# Reading a Nanobody Interface: Mutations Against a DUF3299 Domain Protein

The target is a DUF3299 domain-containing protein from the bacterium *Aliidiomarina*; the sequence below may be a single domain of it. The binder is a nanobody, a single antibody domain that recognises its partner mainly through three loops, CDR1, CDR2 and CDR3. Residues are numbered sequentially along each chain as shown, not by an antibody scheme.

Target sequence: MIFQRSLVGLALLVFAGLQPLYADEKVYSIEWEDLMPAHILQMLDDIPMVEHDYSEDATDPFTDDWEDPYADAWNEILTSTEVVDAYENNIIRLPGFVVPLDVDDDQRVLSFFIVPYFGACIHVPPPPPNQLIYVADVDNAPPLRVESMYTAFWFTGRLKISEKQHDMGHAAYSMELLEMEKYQF

Starting nanobody: QVQLVESGGGSVQAGGSLRLSCAASGNTSSLLAMGWFRQGPGKEREGVASIITSTGSTYYTDSVKGRFTISQDNAKNTIYLQMNSLKPEDTAMYFCAGMVVAFSRLLSPRYYYYWGRGTQVTVSS

The predicted pose of the binder on its target:
């Protein structure tokens, strides 16, 4: 006598609940450069792109007396934790690679860094802290394994300004991951 | 500190080939990537090809795909650029460069710290 009305209402509610959780929020497609402070970009522009005129002193750059005149600028670029807050708490999308941090006994990745290219943090020094993003929770990732570090992905998630120190690197950003998809280039 | 020394430049007729070499010395373990850049008369310096030293992954600007090949010999700390089917528009000073920070733009000269003095390539019609 009353049961058919309840079933129809339940079906409509289930259908309405299948929409993506972030369907109404803008997703900002960004580049890694967008996460770098303007003064760091300026320092990169100020460093000469040609072998500088060391002609007076550049006969042997490996002598004990040779000093890199740009070493302090590069040290700041490599180590600065200064961030860009323009995208904080916004949903961003950017390409990168997985560097596994916590891995369980079945070789499943539990947390990771997002890095701009393969090999960073593994075979070479880590990116600067503002070019490194920590992901603590993989609930919205595909099943990631250690070998996933060889695959480029698009990462979509909510950007946070939050530092994570690890033996593999120091991230100045974190992401609440919403989606990952394989990158085709 | 790293020093980069280019060689193999010269003059060649259109359709010809040249092979550039770049020898790296010093603290070469700091190099994440190496690349070839070129600057033609009145033009901005542009990326030609780059290679990630640890993986061997290669990247090319569109105008050289299929004609140029970047390669490395890690035992000699040397990269090469094999340039085939050369065109007059390939005429430029070619520079070797080294990247020490893990940036995503591997063909942008902005992110390369170490630079060689360059080697001239001239392609006559």
């Amino acid at each position: 006598m009353i049961f058919q009305r309840s079933l129809v209402g339940l079906a409509l509610l289930v259908f309405a609940g299948l929409q993506p959780l972030y369907a109404d929020e803008k997703v900002y497609s960004i580049e890694w450069e967008d996460l770098m402070p303007a003064h760091i970009l300026q320092m990169l522009d100020d460093i000469p792109m040609v072998e500088h005129d060391y002609s007076e002193d550049a006969t042997d750059p490996f002598t004990d007396d040779w000093e890199d005149p740009y070493a302090d600028a590069w040290n700041e670029i490599l180590t600065s934790t200064e961030v860009v807050d323009a995208y904080e708490n916004n949903i961003i999308r950017l390409p990168g690679f997985v560097v596994p941090l916590d891995v369980d006994d079945d070789q499943r990745v539990l947390s990771f860094f997002i890095v701009p290219y393969f090999g960073a943090c593994i075979h070479v020094p880590p990116p600067p802290p503002n070019q490194l993003i920590y992901v603590a929770d993989v609930d919205n990732a595909p099943p990631l394994r250690v070998e996933s570090m060889y695959t480029a992905f698009w990462f979509t998630g909510r950007l946070k300004i939050s530092e994570k120190q690890h033996d593999m690197g120091h991230a100045a950003y974190s992401m609440e991951l919403l989606e990952m998809e394989k990158y085709q280039f | 500190q790293v020093q980069l020394v280019e060689s193999g430049g010269g003059s060649v007729q259109a359709g010809g080939s040249l092979r550039l070499s770049c020898a790296a010395s010093g603290n070469t373990s700091s190099l994440l990537a190496m690349g070839w850049f070129r600057q033609g008369p009145g033009k901005e310096r542009e990326g030609v090809a780059s290679i990630i030293t640890s993986t061997g992954s290669t990247y090319y600007t569109d105008s050289v795909k299929g004609r140029f090949t970047i390669s490395q010999d890690n035992a000699k700390n040397t990269i090469y650029l094999q340039m085939n089917s050369l065109k007059p528009e390939d005429t430029a000073m070619y520079f070797c460069a080294g990247m020490v920070v893990a940036f995503s733009r591997l063909l942008s000269p902005r992110y390369y710290y170490y630079w060689g003095r360059g080697t001239q390539v001239t392609v006559s019609s």

Every structure and every ranking here is computed; nothing has been measured at the bench.

## How the starting design sits

In the starting model, the long CDR3 does most of the work. Binder V101 lies against target W74, L78 and P128, while F103 reaches M36 and L44. Close by, the binder's R105 and R110 form salt bridges with the target's acidic E33, and R110 also pairs with D45. Y111 hydrogen-bonds to E33, and Y113 to D68.

The other loops contribute less. L32 in CDR1 and I52 in CDR2 both touch target Y117, and T55 in CDR2 meets F118. Framework residues complete the contact: R45 and W115 sit at M49, and R117 pairs with E51. The target surface is therefore mixed, with greasy and aromatic patches edged by acidic residues.

Each design below changes one residue of the current template, the best-ranked design so far.

## CDR3 and CDR2 around target Y117

The first mutation is A102L, in CDR3. The design ranks higher than the starting nanobody and becomes the template. Alanine touches Y117 and P127; leucine touches Y117 and V124, and its backbone hydrogen-bonds to Y117. The larger nonpolar side chain probably fills this greasy site better. The whole pose also shifts: F103 gains I77 and T55 gains H123, while R45 loses M49, so the gain may not belong to the leucine contacts alone.

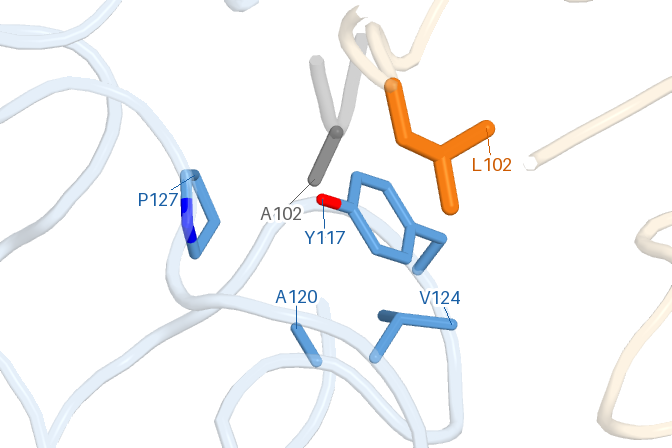
A102L, with the old side chain in gray, the new one in orange and target residues Y117, A120, V124 and P127 in blue. Here and below, any dashes link polar atoms that lie close in one sampled model; the text counts only contacts that most of the models share.

I52W tests a much larger side chain in CDR2. This design ranks far lower, and the template stays. Isoleucine rests on target Y117 in the template. With tryptophan, the prediction no longer settles on a dependable docked arrangement, so there are no new contacts to interpret. Tryptophan's bulk is the likely problem, although it is aromatic and faces an aromatic neighbour.

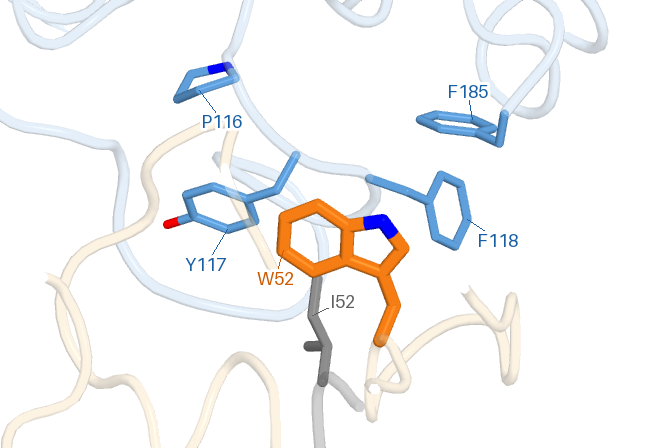
I52W, drawn with target residues P116, Y117, F118 and F185.

Back in CDR3, L102F replaces the new leucine with an aromatic ring. It ranks far lower and is not carried forward. L102 packs on Y117 and V124 while its backbone bonds to Y117; the phenylalanine version yields no reliable pose. Both side chains are nonpolar, so greasiness alone cannot be the requirement. The ring's different size and shape may be what the site rejects.

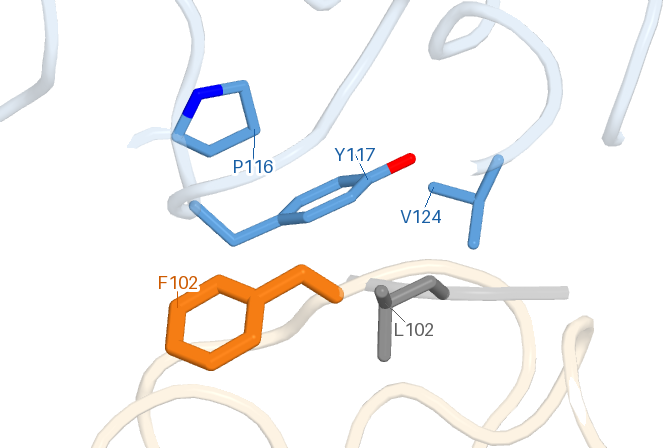
L102F, drawn with target residues P116, Y117 and V124.

## The tyrosines late in CDR3

Y113F removes one hydroxyl group and keeps the ring. The modelled interface deteriorates badly, and the template is unchanged. In the template, Y113 lies among I47, V50 and W74, and its backbone pairs with that of V50. The variant has no trustworthy pose. The lost hydroxyl is the natural suspect, since Y113 bonded to D68 in the starting model, but the template's contacts do not list that bond, so the explanation is tentative.

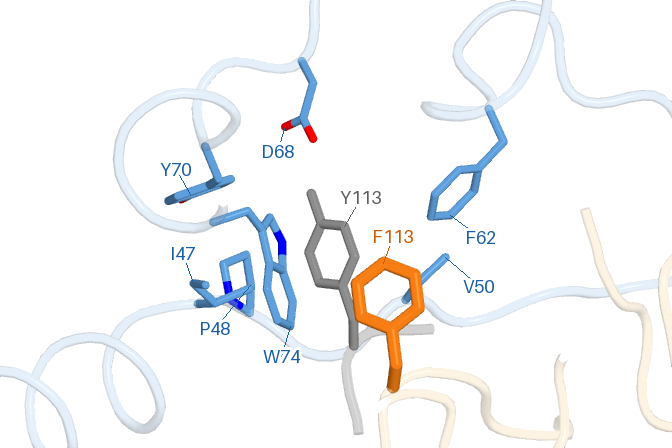
Y113F, drawn with target residues I47, P48, V50, F62, D68, Y70 and W74.

One position along, Y114R exchanges a tyrosine for a long, positively charged side chain. It too ranks far lower, leaving the template in place. Y114 packs on target V50, and with arginine the model cannot place the binder with confidence. A likely cost is the loss of the aromatic ring from a contact with a nonpolar partner.

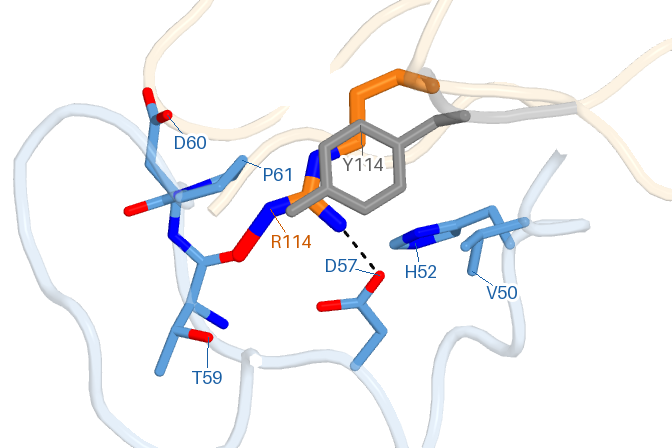
Y114R, drawn with target residues V50, H52, D57, T59, D60 and P61.

Y113D returns to the neighbouring tyrosine and puts a short acidic side chain there. The result is a far lower rank, and the mutation is dropped. Tyrosine's contacts with I47, V50 and W74 have no dependable replacement in the variant's prediction. Aspartate has no ring to offer this greasy pocket, and its negative charge would sit in the neighbourhood of the target's own D68, a plausible source of repulsion.

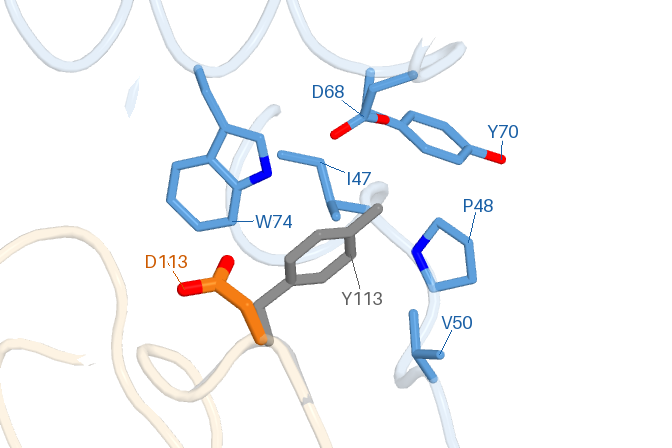
Y113D laid onto the earlier design's pose, drawn with target residues I47, P48, V50, D68, Y70 and W74.

## The middle of CDR3

S104A trims a hydroxyl from a small side chain. The design ranks higher, and the template now carries A102L/S104A. Serine touches target W32 and P116; alanine keeps W32 and loses P116. On contacts alone this looks like a loss. One possible reason for the gain is that serine's polar group has no hydrogen bond listed with the target, so a nonpolar side chain may suit the space beside W32 better.

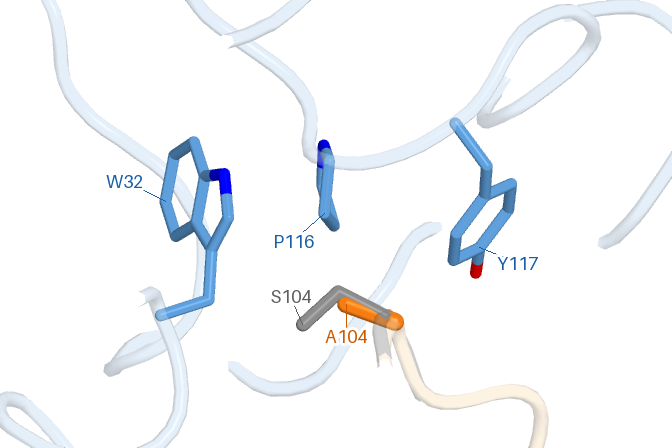
S104A, drawn with target residues W32, P116 and Y117.

L102A takes position 102 back to the alanine of the starting design, now with A104 beside it. It ranks far lower, and leucine stays. L102 packs on Y117 and V124, with its backbone bonded to Y117, whereas the alanine variant gives no secure pose. Alanine is probably too small to fill the site. Yet the starting design held a pose with alanine here, and the contacts do not show why the loss is now so large.

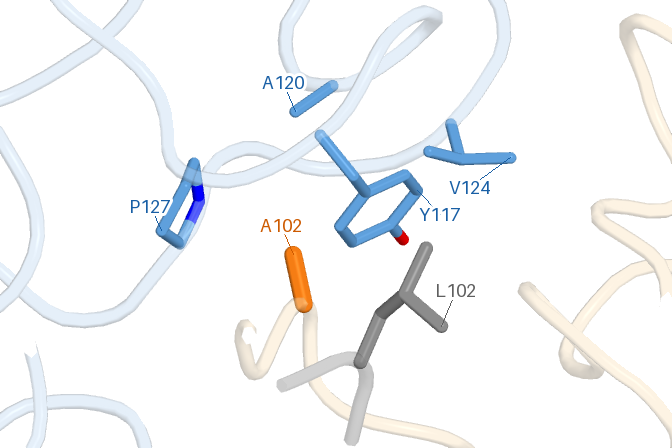
L102A, drawn with target residues Y117, A120, V124 and P127.

V101W places the largest natural side chain next door. The modelled interface deteriorates sharply, and the mutation is rejected. Valine sits against W74, L78 and P128, a thoroughly nonpolar set of partners. Tryptophan is nonpolar enough for such company, but the prediction loses its grip on the complex. Size is the likelier fault: the space that holds valine may have no room for two fused rings.

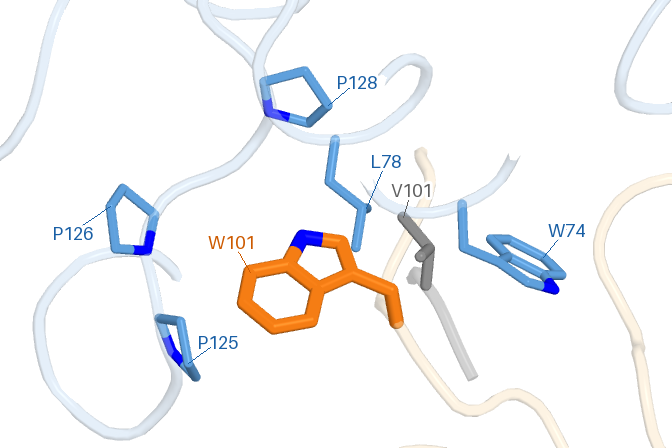
V101W, drawn with target residues W74, L78, P125, P126 and P128.

## CDR2 at F118 and H123

T55D adds a negative charge to CDR2. It ranks far lower than the template, which remains as it was. T55 packs on target F118 and H123. Aspartate is close to threonine in size, so bulk is an unlikely culprit, and the variant has no well-defined pose. The charge may be poorly accommodated against the aromatic face of F118.

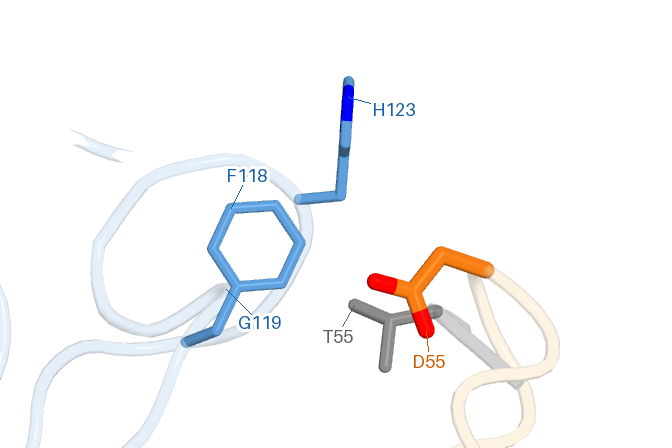
T55D, drawn with target residues F118, G119 and H123.

## CDR3 along the M36 and L44 patch

Y111H swaps tyrosine for the smaller, more polar histidine. This design also ranks far lower, and tyrosine is kept. Y111 does two jobs in the template: it hydrogen-bonds to the target's E33 and packs on M36 and L44. No confident arrangement emerges with histidine. A smaller, more polar ring would be expected to cover those two greasy side chains less well.

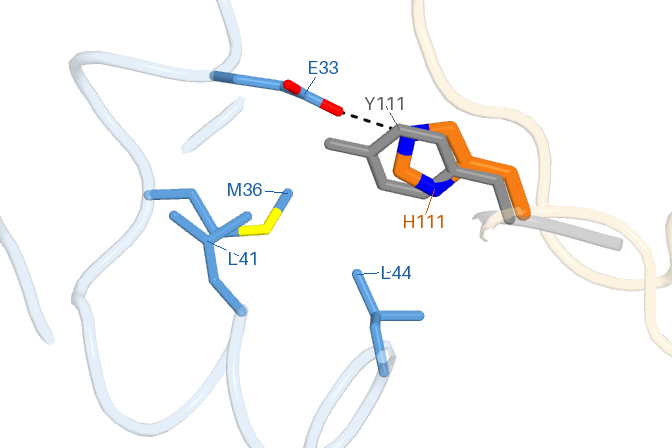
Y111H, drawn with target residues E33, M36, L41 and L44.

## CDR1 at its outer edge

S30R puts a long, positively charged side chain in CDR1. The modelled interface improves, and the template becomes A102L/S104A/S30R. S30 has no steady contact with the target, while R30 forms a salt bridge with D68. Opposite charges meeting at a formerly idle position offer a simple explanation. The binder's R117 also gains a salt bridge with target D53 in this model, so R30 may not account for the whole improvement.

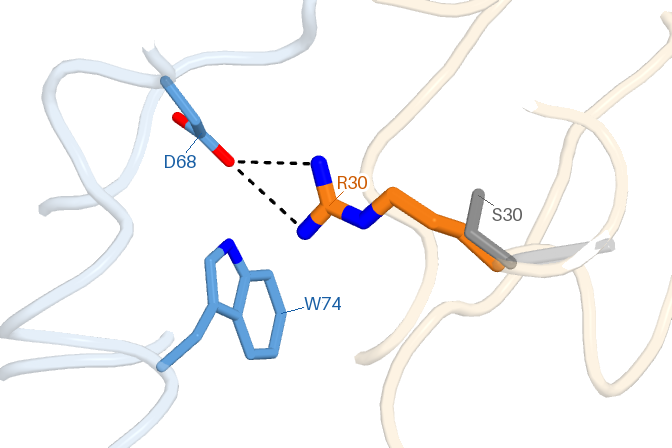
S30R, drawn with target residues D68 and W74.

## CDR3 again, from the greasy patch to V50

Y114L tries a nonpolar side chain without a ring where arginine was tested before. It ranks far lower, and the template holds. Tyrosine packs on V50; leucine leaves V50 and touches Y54 instead. The effects spread, too: R30 loses its salt bridge with D68, I52 loses Y117 and V101 loses P128. Leucine is greasy enough for V50, so the missing aromatic ring is again the plausible cause.

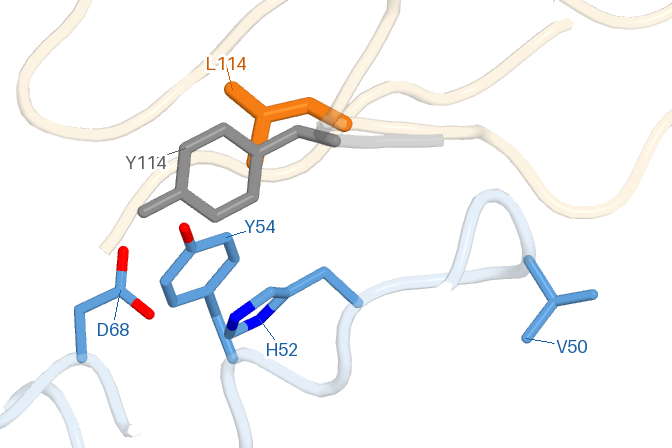
Y114L, drawn with target residues V50, H52, Y54 and D68.

F103W enlarges an aromatic residue that is already well buried in contacts. The design ranks far lower and is set aside. F103 touches M36, L44, I77 and P128, all nonpolar, and the tryptophan variant has no pose worth trusting. Since both side chains are aromatic, the extra size is the simplest explanation: this pocket appears to be full already.

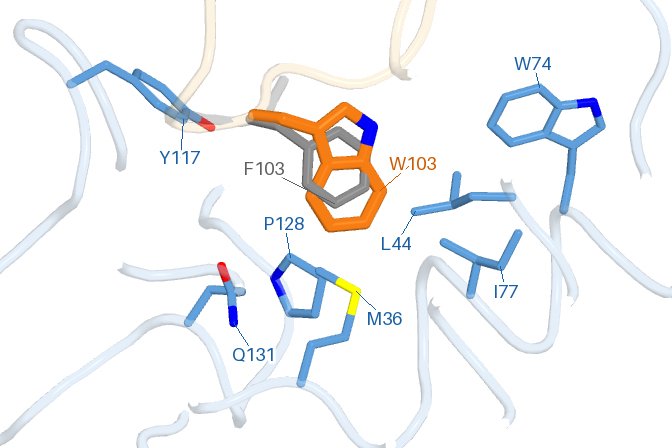
F103W, drawn with target residues M36, L44, W74, I77, Y117, P128 and Q131.

R110K keeps the positive charge but changes the group that carries it. It ranks lower, a plain loss rather than a collapse, and arginine stays. Both residues make salt bridges with target E33 and D45. What lysine gives up is the packing on L41; elsewhere F103 loses P128, while R45 gains M49. Charge seems to preserve most of the interaction, with arginine's broader end group perhaps adding the rest.

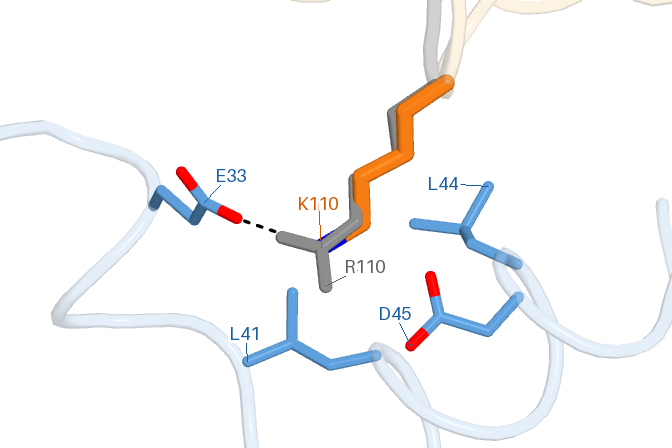
R110K, drawn with target residues E33, L41, L44 and D45.

Y114I offers V50 a branched nonpolar side chain. It ranks lower, though the drop is milder than with leucine or arginine, and the template does not change. Isoleucine keeps the contact with V50, so that contact alone is not enough. Elsewhere, V101 loses P128 and R117 loses Y54. The result again fits a preference for tyrosine's ring at this position.

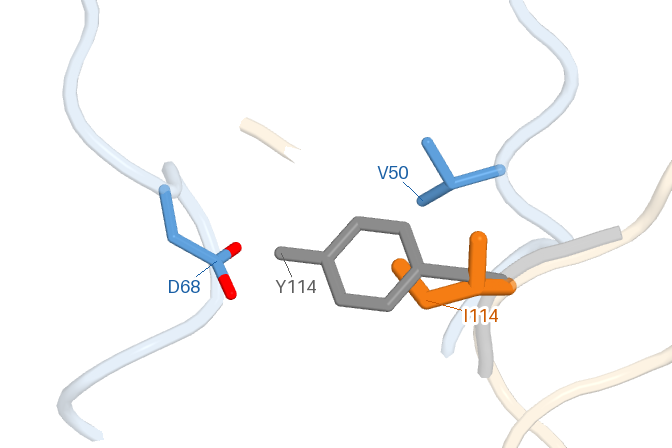
Y114I, drawn with target residues V50 and D68.

L102Y brings a ring with a hydroxyl to position 102. The modelled interface deteriorates heavily, and leucine survives another challenge. Its packing on Y117 and V124 and its backbone bond to Y117 have no reliable counterpart in the tyrosine model. Phenylalanine failed here as well, so the hydroxyl need not be to blame; a ring of this size seems unsuitable with or without it.

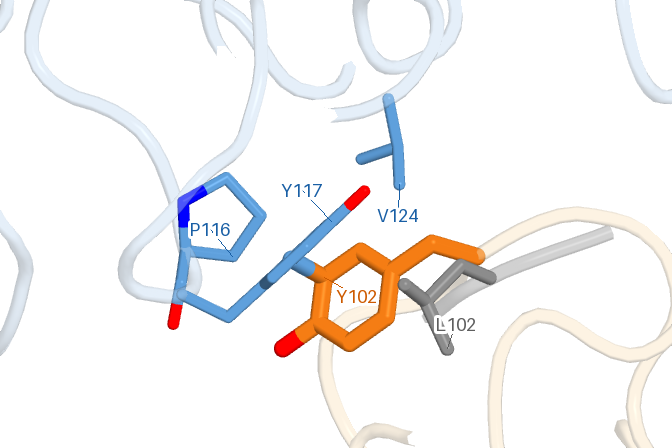
L102Y, drawn with target residues P116, Y117 and V124.

## CDR2 beside H123

S54R replaces a small polar residue in CDR2 with arginine. The design ranks higher and becomes the template. Serine packs on H123 and hydrogen-bonds to its backbone. Arginine gives up both and packs on V124 instead, while R117 loses its contacts with D53. The listed contacts do not explain this gain: there is no new salt bridge, and a hydrogen bond has gone.

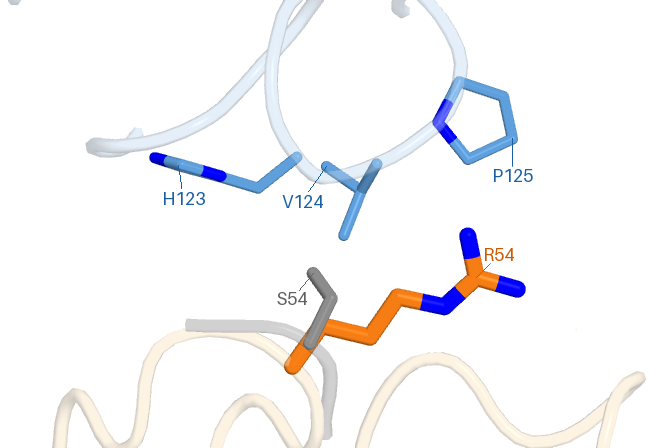
S54R, drawn with target residues H123, V124 and P125.

## The design that comes out on top

The best-ranked design carries A102L/S104A/S30R/S54R and ranks far higher than the starting nanobody. Its predicted interface is confident, but whether it binds in reality is unknown.

Final nanobody: QVQLVESGGGSVQAGGSLRLSCAASGNTSRLLAMGWFRQGPGKEREGVASIITRTGSTYYTDSVKGRFTISQDNAKNTIYLQMNSLKPEDTAMYFCAGMVVLFARLLSPRYYYYWGRGTQVTVSS

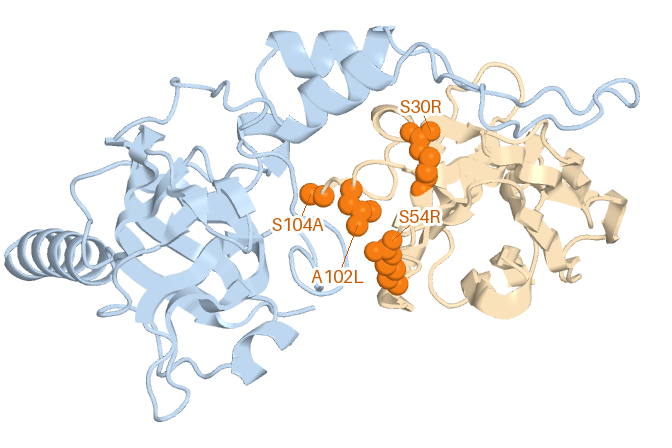
The whole final complex, with the target in pale blue, the binder in pale orange and the side chains that differ from the start as orange spheres.

## What this target wants from a binder

The predictions favor a CDR3 that fills the target's greasy surface with side chains of fitted size. Position 102 shows this most clearly: leucine ranks above alanine, phenylalanine and tyrosine, which suggests a site that wants a medium-sized nonpolar group without a ring. At 101, valine suits W74, L78 and P128, and at 103, phenylalanine suits M36, L44, I77 and P128. Tryptophan fails at both, as it does at 52 in CDR2, so adding bulk to an existing greasy contact is a poor bet here. At 104, small and nonpolar alanine is preferred to serine beside W32.

The late tyrosines are best left alone. Y113 tolerates neither loss of its hydroxyl nor replacement by aspartate. Y114 outranks arginine, leucine and isoleucine, even when isoleucine keeps the V50 contact. Y111, which serves both E33 and the M36 and L44 patch, is not matched by histidine.

Around these patches, the target's acidic residues call for positive charge. R110 answers E33 and D45, and arginine is preferred to lysine there even though lysine keeps both salt bridges. R30 answers D68 from CDR1. Arginine at 54 also helps, for reasons the contacts leave open. A negative charge fares badly at 55, beside F118 and H123, and at 113, near D68.

For a new binder to this surface, the predictions favor keeping the tyrosines, matching nonpolar side chains closely to their pockets, and placing arginines where they can reach the acidic rim.